# A nanobody against a TerB family protein

A proline in a target loop lies at the heart of this site, touched by CDR1 and CDR3 of the starting nanobody. The target is a TerB family tellurite resistance protein from Micromonosporaceae. All structures and binding effects here are a model's best guesses, not measurements.

Target: MIAYIRTMVKGEHAENDRIEARLDDQGWEGFGTLLGAVFYFAVNRRFPDGASPDEVIRFVSEMRRMTTGGPETDATSAEKLIMAALDPSIDTDIDPHVAGRVQGLTILHTLGADTVSDEELDALLTEAAALASRI

Starting nanobody: QVQLVESGGGSVQAGGSLRLSCAASGYTDSILAMAWFRQAPGKGDERVAVINIYNGRTNYADSVKGRFTISQDNAKNTVYLQMNSLKPEDTALYYCASYRLSEDGFNETNWGQGTQVTVSS

Predicted structure:
């Protein structure tokens, strides 16, 4: 499952498609937890000192404009999820399918297109996998 | 399945200090943040302070800024609330919350039972 996110972020579409087919066959159990963990660390890396509501609104607007699938993603849901990643005490009541699309878009926007080094990406994915496993 | 146990409540005179502790046990490695809330008689719940476990970032209610400090231990299983310059208006049940990552990627809240703080004039 980590390899699926990594290949998505790196734009390795042929390998990403092969991993997706394997997950379709084996099952996607635990993927939502891993996706949420990667999202949490990606958002907190982008905003290490937090963000105002206005900063989050501008970020979501840019993300939706610049990232594949962005215009189809609900802006209000994205703003809420990003704010809850920055302040986990914020309660969100968002449909899991919508949340997954927001999380995937945000991961692609913040970590994709060589915006981070391979070393930074692998460290983030390692930390996210540890969180998701509930060591 | 995080269990939260508060301690350190009691009675003090106005101007005094107290230090509250909230110890977490169970699935603590998935905790993203911990917070202190209070409920005064006849009022709703107020979030007093929050700390993000992974980066240490804190936020405070305006009513306590400069007087209260939230902190965590090195193991990140315990958070503290140092309460200085206490006022009668700080009289409340103080309880902690933990926010952990759920299997759906949302935040799951766990609540403590609380510890009473009473500030007399």
């Amino acid at each position: 499952m980590i390899a699926y996110i990594r290949t998505m972020v790196k734009g390795e579409h042929a390998e990403n498609d092969r991993i997706e087919a394997r997950l379709d066959d084996q099952g996607w159990e635990g993927f939502g937890t891993l996706l949420g963990a990667v999202f949490y660390f990606a958002v907190n890396r982008r905003f290490p000192d937090g963000a105002s509501p206005d900063e989050v609104i501008r970020f979501v607007s840019e993300m939706r404009r610049m990232t594949t699938g962005g215009p189809e993603t609900d802006a209000t849901s994205a703003e809420k999820l990003i704010m809850a990643a920055l302040d986990p005490s914020i309660d969100t009541d968002i449909d899991p399918h919508v949340a997954g699309r927001v999380q995937g878009l945000t991961i692609l926007h913040t970590l994709g297109a060589d915006t981070v080094s391979d070393e930074e990406l692998d460290a983030l994915l390692t930390e996210a996998a540890a969180l998701a496993s509930r060591i | 399945q995080v269990q939260l146990v508060e301690s350190g409540g009691g009675s003090v005179q106005a101007g005094g200090s107290l230090r509250l502790s909230c110890a977490a046990s169970g699935y603590t490695d998935s905790i993203l943040a911990m917070a202190w809330f209070r409920q005064a008689p006849g009022k709703g719940d107020e979030r007093v302070a929050v700390i993000n476990i992974y980066n240490g970032r804190t936020n405070y209610a305006d009513s306590v800024k400069g007087r209260f400090t939230i902190s965590q231990d090195n193991a990140k299983n315990t958070v503290y609330l140092q309460m200085n310059s206490l006022k009668p208006e700080d009289t409340a049940l103080y309880y902690c919350a933990s926010y952990r990552l759920s299997e759906d990627g949302f935040n799951e809240t766990n609540w403590g039972q609380g510890t009473q703080v009473t500030v007399s004039s």

Numbering runs sequentially along each chain, not by an antibody scheme. The proline is target Pro88. Each step makes substitutions in the nanobody and is compared with the reference, the best design so far.

## R57P and Y99R

What happens with proline in CDR2 and arginine in CDR3?

Prediction: Affinity decreases. Binder Arg57 hydrogen-bonds to target Asn44 and the backbone of Pro48 and Leu86, which proline cannot do, while binder Tyr99 rests on target Pro88 and Ser89. The variant has no reliable pose, and either substitution could be responsible.

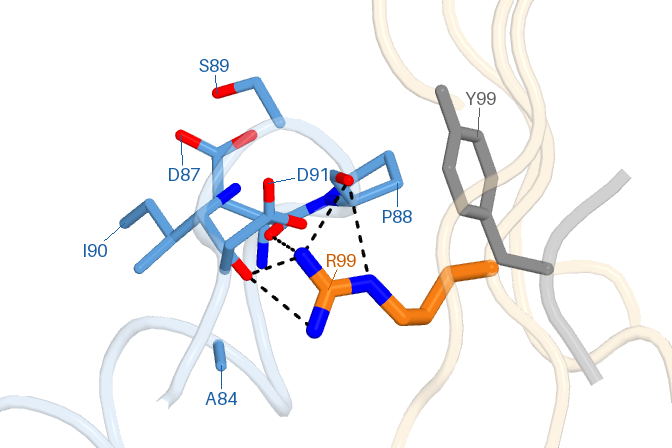
Y99R near target Pro88 and Ser89, with the old side chain gray, the new one orange and target residues blue. These views use one predicted model apiece and draw its polar contacts as dashes; the text follows the consensus of the predictions, so the two can differ.

## R57Y and G105N

How do tyrosine at 57 and asparagine at 105 fare?

Prediction: The calculation disfavors them. Tyrosine probably cannot reproduce arginine's hydrogen bonds, and binder Gly105 only grazes target Gly32, Gly36 and Gln103. The new contacts are uncertain.

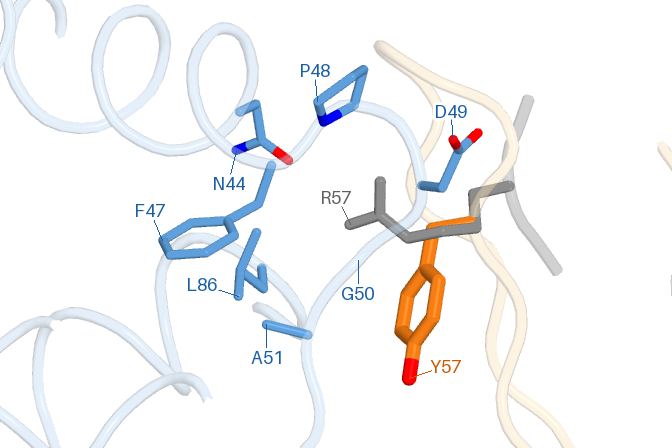
R57Y near target Asn44, Pro48 and Leu86.

## S30M, N52Y and Y99F

What if all three CDRs change together?

Prediction: Affinity decreases sharply. Binder Ser30 lightly touches target Leu131 and Arg134, and binder Asn52 brushes target Asn44, Leu86 and Pro88. Enlarging them may crowd the interface, while Y99F removes only a hydroxyl. Without a dependable pose, the cause stays open.

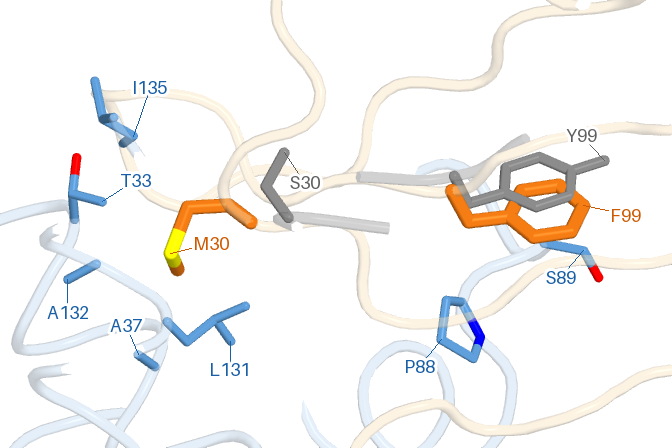
S30M and Y99F with target Leu131, Ile135, Pro88 and Ser89.

## Y54R

What does arginine do at this CDR2 position?

Prediction: Affinity increases, and Y54R enters the reference. Binder Tyr54 lies against target Phe41 and Leu131, whereas arginine meets target Tyr40, perhaps because its long, flexible chain suits an aromatic face. Binder Glu103 gains contact with target Ile135, though binder Phe106 loses target Leu81 and binder Asn107 its bond to target Ala84.

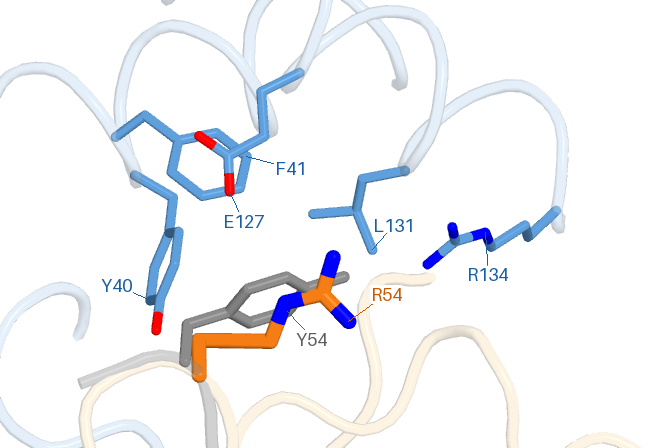
Y54R near target Tyr40, Phe41 and Leu131.

## S30M and A33V

Does CDR1 accept methionine and valine?

Prediction: The pair is strongly disfavored. In the reference, binder Ser30 contacts target Ile135 and binder Ala33 sits against target Pro88. Extra bulk may not fit, but the model cannot place this variant with confidence.

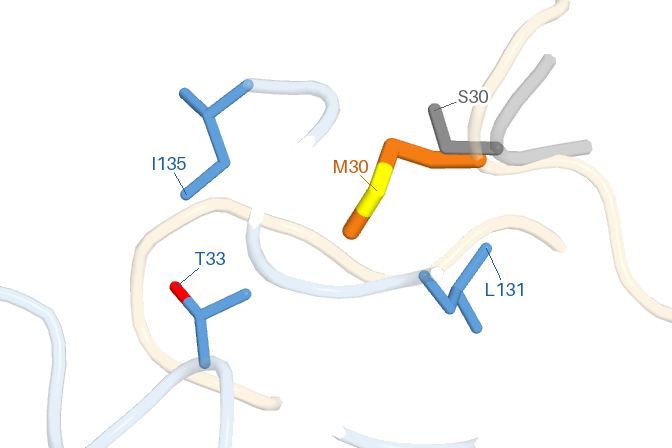
S30M near target Thr33, Leu131 and Ile135.

## D104T and N107L

What follows when CDR3 becomes less polar?

Prediction: Affinity decreases. Leucine preserves binder Asn107's packing on target Pro88 but loses its hydrogen bond to that backbone. Binder position 104 only skims target Thr33, before and after, so the new threonine offers little in return.

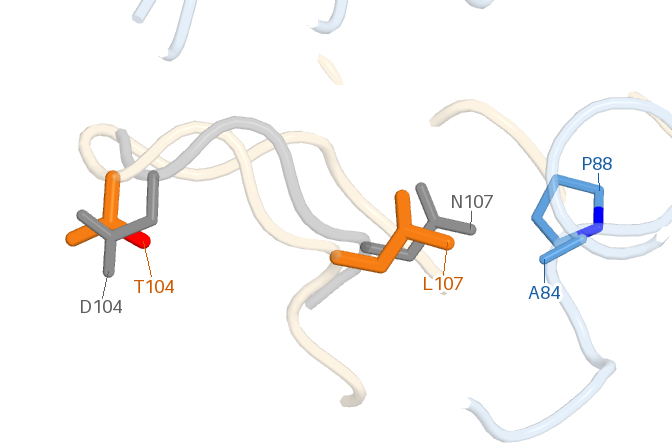
N107L and D104T, with target Ala84 and Pro88.

## N107D

How does aspartate compare with asparagine here?

Prediction: The calculation disfavors it. The hydrogen bond and packing with target Pro88 give way to faint contact with Ala84 and Pro88. A carboxylate cannot donate a hydrogen bond, and its charge is probably unwelcome near backbone carbonyls.

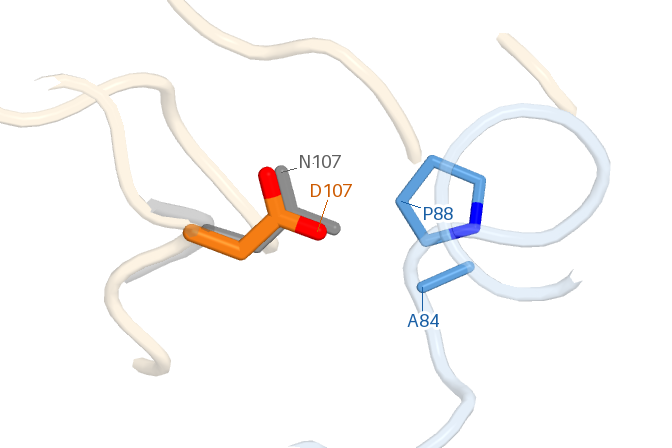
N107D near target Ala84 and Pro88.

## L101Y, S102D and G105P

What comes of this triple change in CDR3?

Prediction: Affinity falls steeply, and no trustworthy pose emerges. Binder Leu101 fits against target Ala37, Leu131 and Ile135, where tyrosine may be too large. Binder Ser102 and Gly105 make only slight contacts, but added charge and a rigid proline could distort their loop.

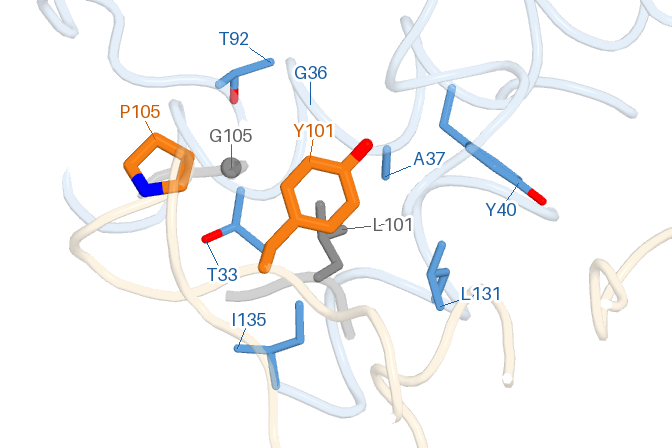
L101Y and G105P, laid onto the earlier design's pose, with target Thr33, Gly36, Ala37 and Leu131.

## Y99W

What does a larger ring do at 99?

Prediction: Affinity decreases. Tryptophan covers target Pro88 and Ser89 just as tyrosine does, so the contacts do not explain the drop.

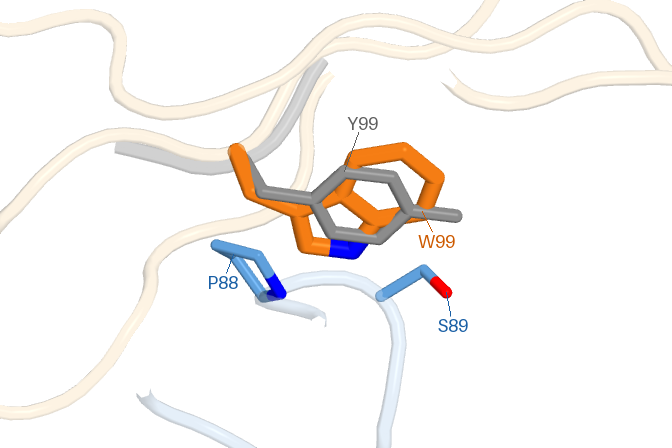
Y99W beside target Pro88 and Ser89.

## N52Y and R100Q

How does tyrosine in CDR2 fare with glutamine in CDR3?

Prediction: The calculation strongly disfavors the combination and leaves its placement unresolved. Binder Asn52 now hydrogen-bonds to target Tyr40, whereas binder Arg100 hardly reaches target Ile135. A bulky ring displacing that bond is plausible, though unproven.

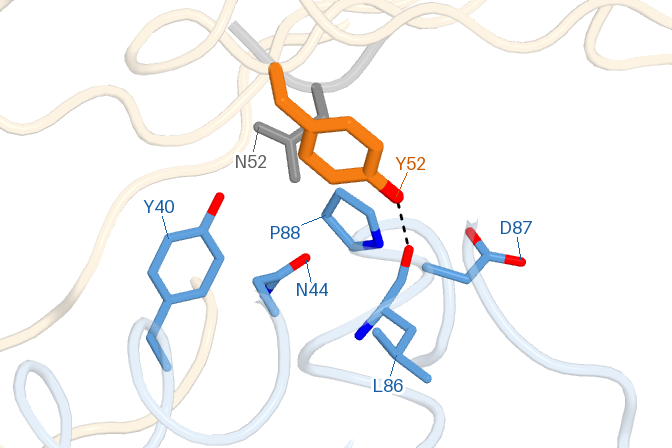
N52Y near target Tyr40, Asn44 and Pro88.

## R57K

What if position 57 keeps its charge as lysine?

Prediction: Affinity drops greatly, with no credible pose. Arginine's broad guanidinium group bridges target Asn44 and the backbone of Pro48 and Leu86. Lysine's single amino group presumably cannot span them, suggesting that charge alone is insufficient.

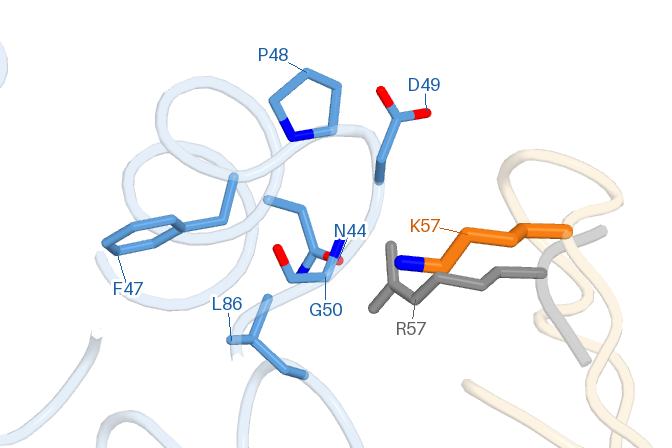
R57K near target Asn44, Pro48 and Leu86.

## D29Y and G105P

What is the effect of tyrosine in CDR1 with proline in CDR3?

Prediction: They are heavily disfavored. D29Y removes an acid lying against target Arg134. Proline, replacing a glycine near target Gly32, Thr33 and Gly36, may force an unsuitable backbone shape. The pose is too uncertain to separate these effects.

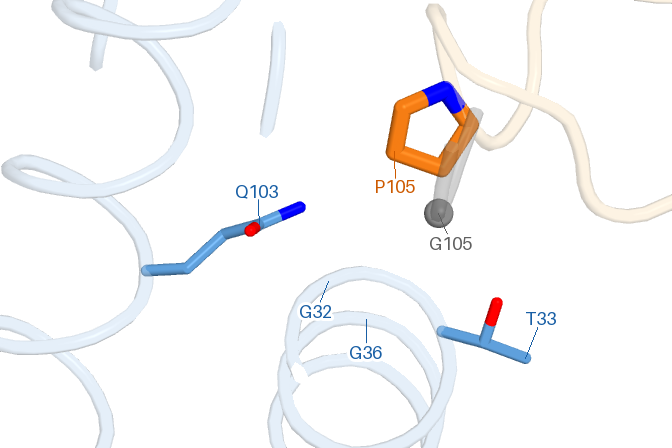
G105P, laid onto the earlier design's pose, near target Gly32, Thr33, Gly36 and Gln103.

## S30T and N107T

How does threonine perform at both positions?

Prediction: Affinity increases, and both substitutions join the reference. Binder Thr30 keeps serine's contact with target Ile135 and adds Arg134, perhaps through its extra methyl. Binder Thr107 only grazes target Pro88, so asparagine's hydrogen bond appears dispensable. Binder Phe106 also regains target Leu81 while leaving Pro96. Neither substitution can be credited alone.

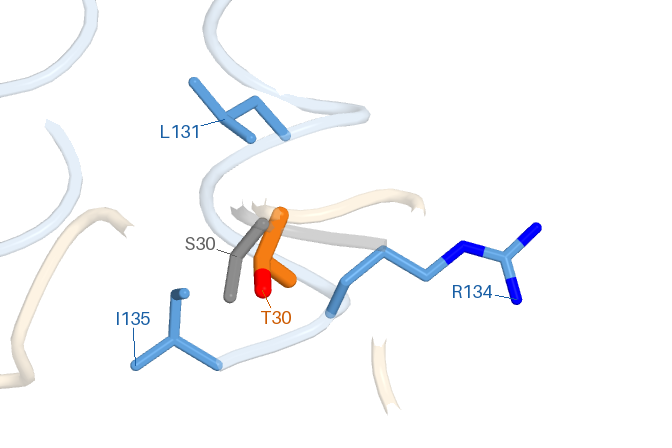
S30T near target Leu131, Arg134 and Ile135.

## S102L

What does leucine bring to position 102?

Prediction: Affinity decreases. Like serine, it scarcely touches target Ile135. Meanwhile binder Glu103 loses a backbone hydrogen bond to target Thr33 and its contact with Ile135, and binder Phe106 leaves target Leu81, suggesting that leucine unsettles CDR3.

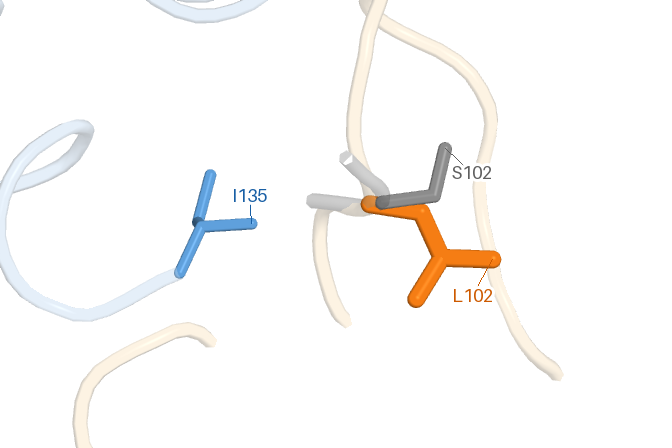
S102L beside target Ile135.

## N52D, Y99F and S102G

What do aspartate, phenylalanine and glycine do together?

Prediction: Affinity is essentially unchanged, and the reference stays. Binder Asp52 keeps the bond to target Tyr40, binder Phe99 still covers target Pro88 and Ser89, and position 102 remains peripheral. Binder Arg57 gains a bond to the target Phe47 backbone, but binder Asp29 loses a salt bridge with target Arg134, and binder Phe106 loses target Leu81.

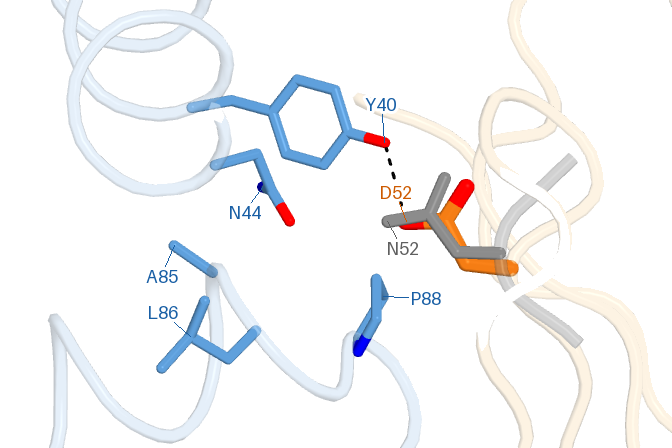
N52D near target Tyr40, Asn44 and Pro88.

## N52D, Y99F and T109P

What if the third substitution is T109P instead?

Prediction: The calculation favors this set, and all three carry forward. Binder Asp52 and Phe99 retain their contacts. As in the previous step, binder Thr30 gains target Leu131, binder Val50 target Ser89, and binder Arg57 target Phe47, now without the losses. Position 109 has no lasting target contact, so proline, or keeping Ser102, may steady CDR3.

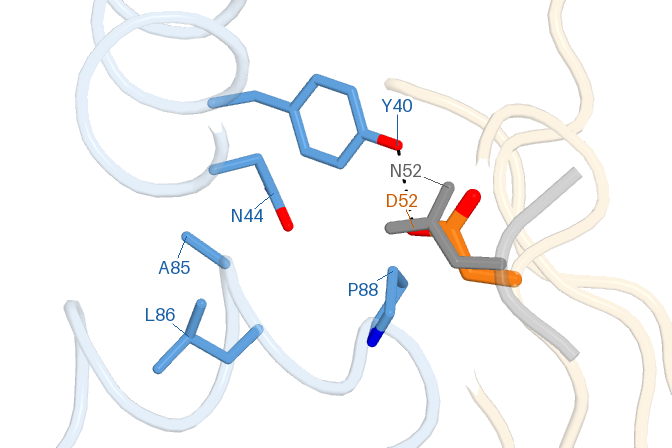
N52D with target Tyr40, Asn44 and Leu86.

## D29Q and G105D

What happens when CDR1 loses an acid and CDR3 gains one?

Prediction: Affinity increases, and the pair enters the reference. Binder Gln29 trades contact with target Arg134 for a hydrogen bond to the Ala130 backbone. Binder Tyr27 takes up target Arg134, while binder Thr30 loses its contacts. Unlike glycine, binder Asp105 hydrogen-bonds with target Thr92 and the backbone of Asp93 and Ile94, which may outweigh repulsion from Asp93. The two contributions cannot be separated.

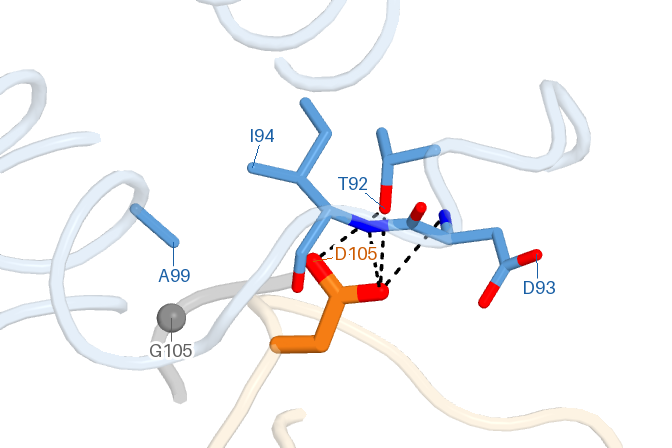
G105D near target Thr92, Asp93 and Ile94, with the old binder laid onto the new pose.

## F99L and F106L

How does leucine compare with these two CDR3 rings?

Prediction: Affinity decreases markedly, and the pose becomes unreliable. Binder Phe99 covers target Pro88 and Ser89, while binder Phe106 now nestles among target Gly36, Phe39, Tyr40, Leu81, Ala84 and Ala85. Smaller, nonplanar leucine probably fills one or both sites poorly.

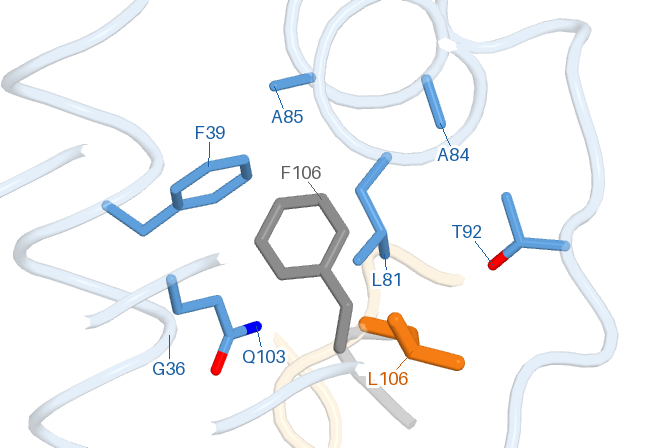
F106L near target Gly36, Phe39, Leu81, Ala84 and Ala85.

## What does this target want from a binder?

The best design carries D29Q, S30T, N52D, Y54R, Y99F, G105D, N107T and T109P. The calculation strongly favors it over the start and models its interface confidently.

Final nanobody: QVQLVESGGGSVQAGGSLRLSCAASGYTQTILAMAWFRQAPGKGDERVAVIDIRNGRTNYADSVKGRFTISQDNAKNTVYLQMNSLKPEDTALYYCASFRLSEDDFTEPNWGQGTQVTVSS

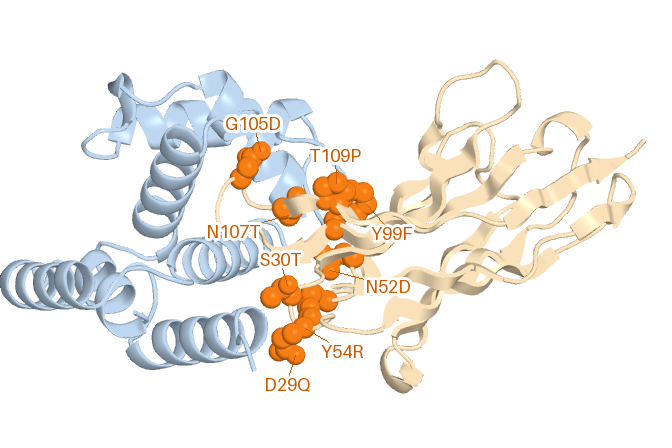
The final complex, target pale blue and binder pale orange, with side chains that differ from the start as orange spheres.

The predictions favor surrounding target Pro88 with binder Leu32, Ala33 and a single aromatic ring at 99, while binder Leu101 and Phe106 supply hydrophobic packing against the target helices. Around target Tyr40, they favor a small hydrogen-bonding side chain at 52 and arginine at 54.

Much of the remaining modelled grip is on target backbone: binder Arg57 at Phe47, Pro48 and Leu86, binder Glu103 at Gly30 through Thr33, binder Asp105 at Thr92 through Ile94, and binder Gln29 at Ala130. Framework Arg47 adds a salt bridge to target Asp87.

The predictions argue against replacing Arg57, even with lysine, and against tryptophan at 99, leucine at 102 or aspartate at 107. Methionine at 30, tyrosine at 52, proline at 105 and leucine at 99 or 106 also look risky, though each appears only alongside other substitutions.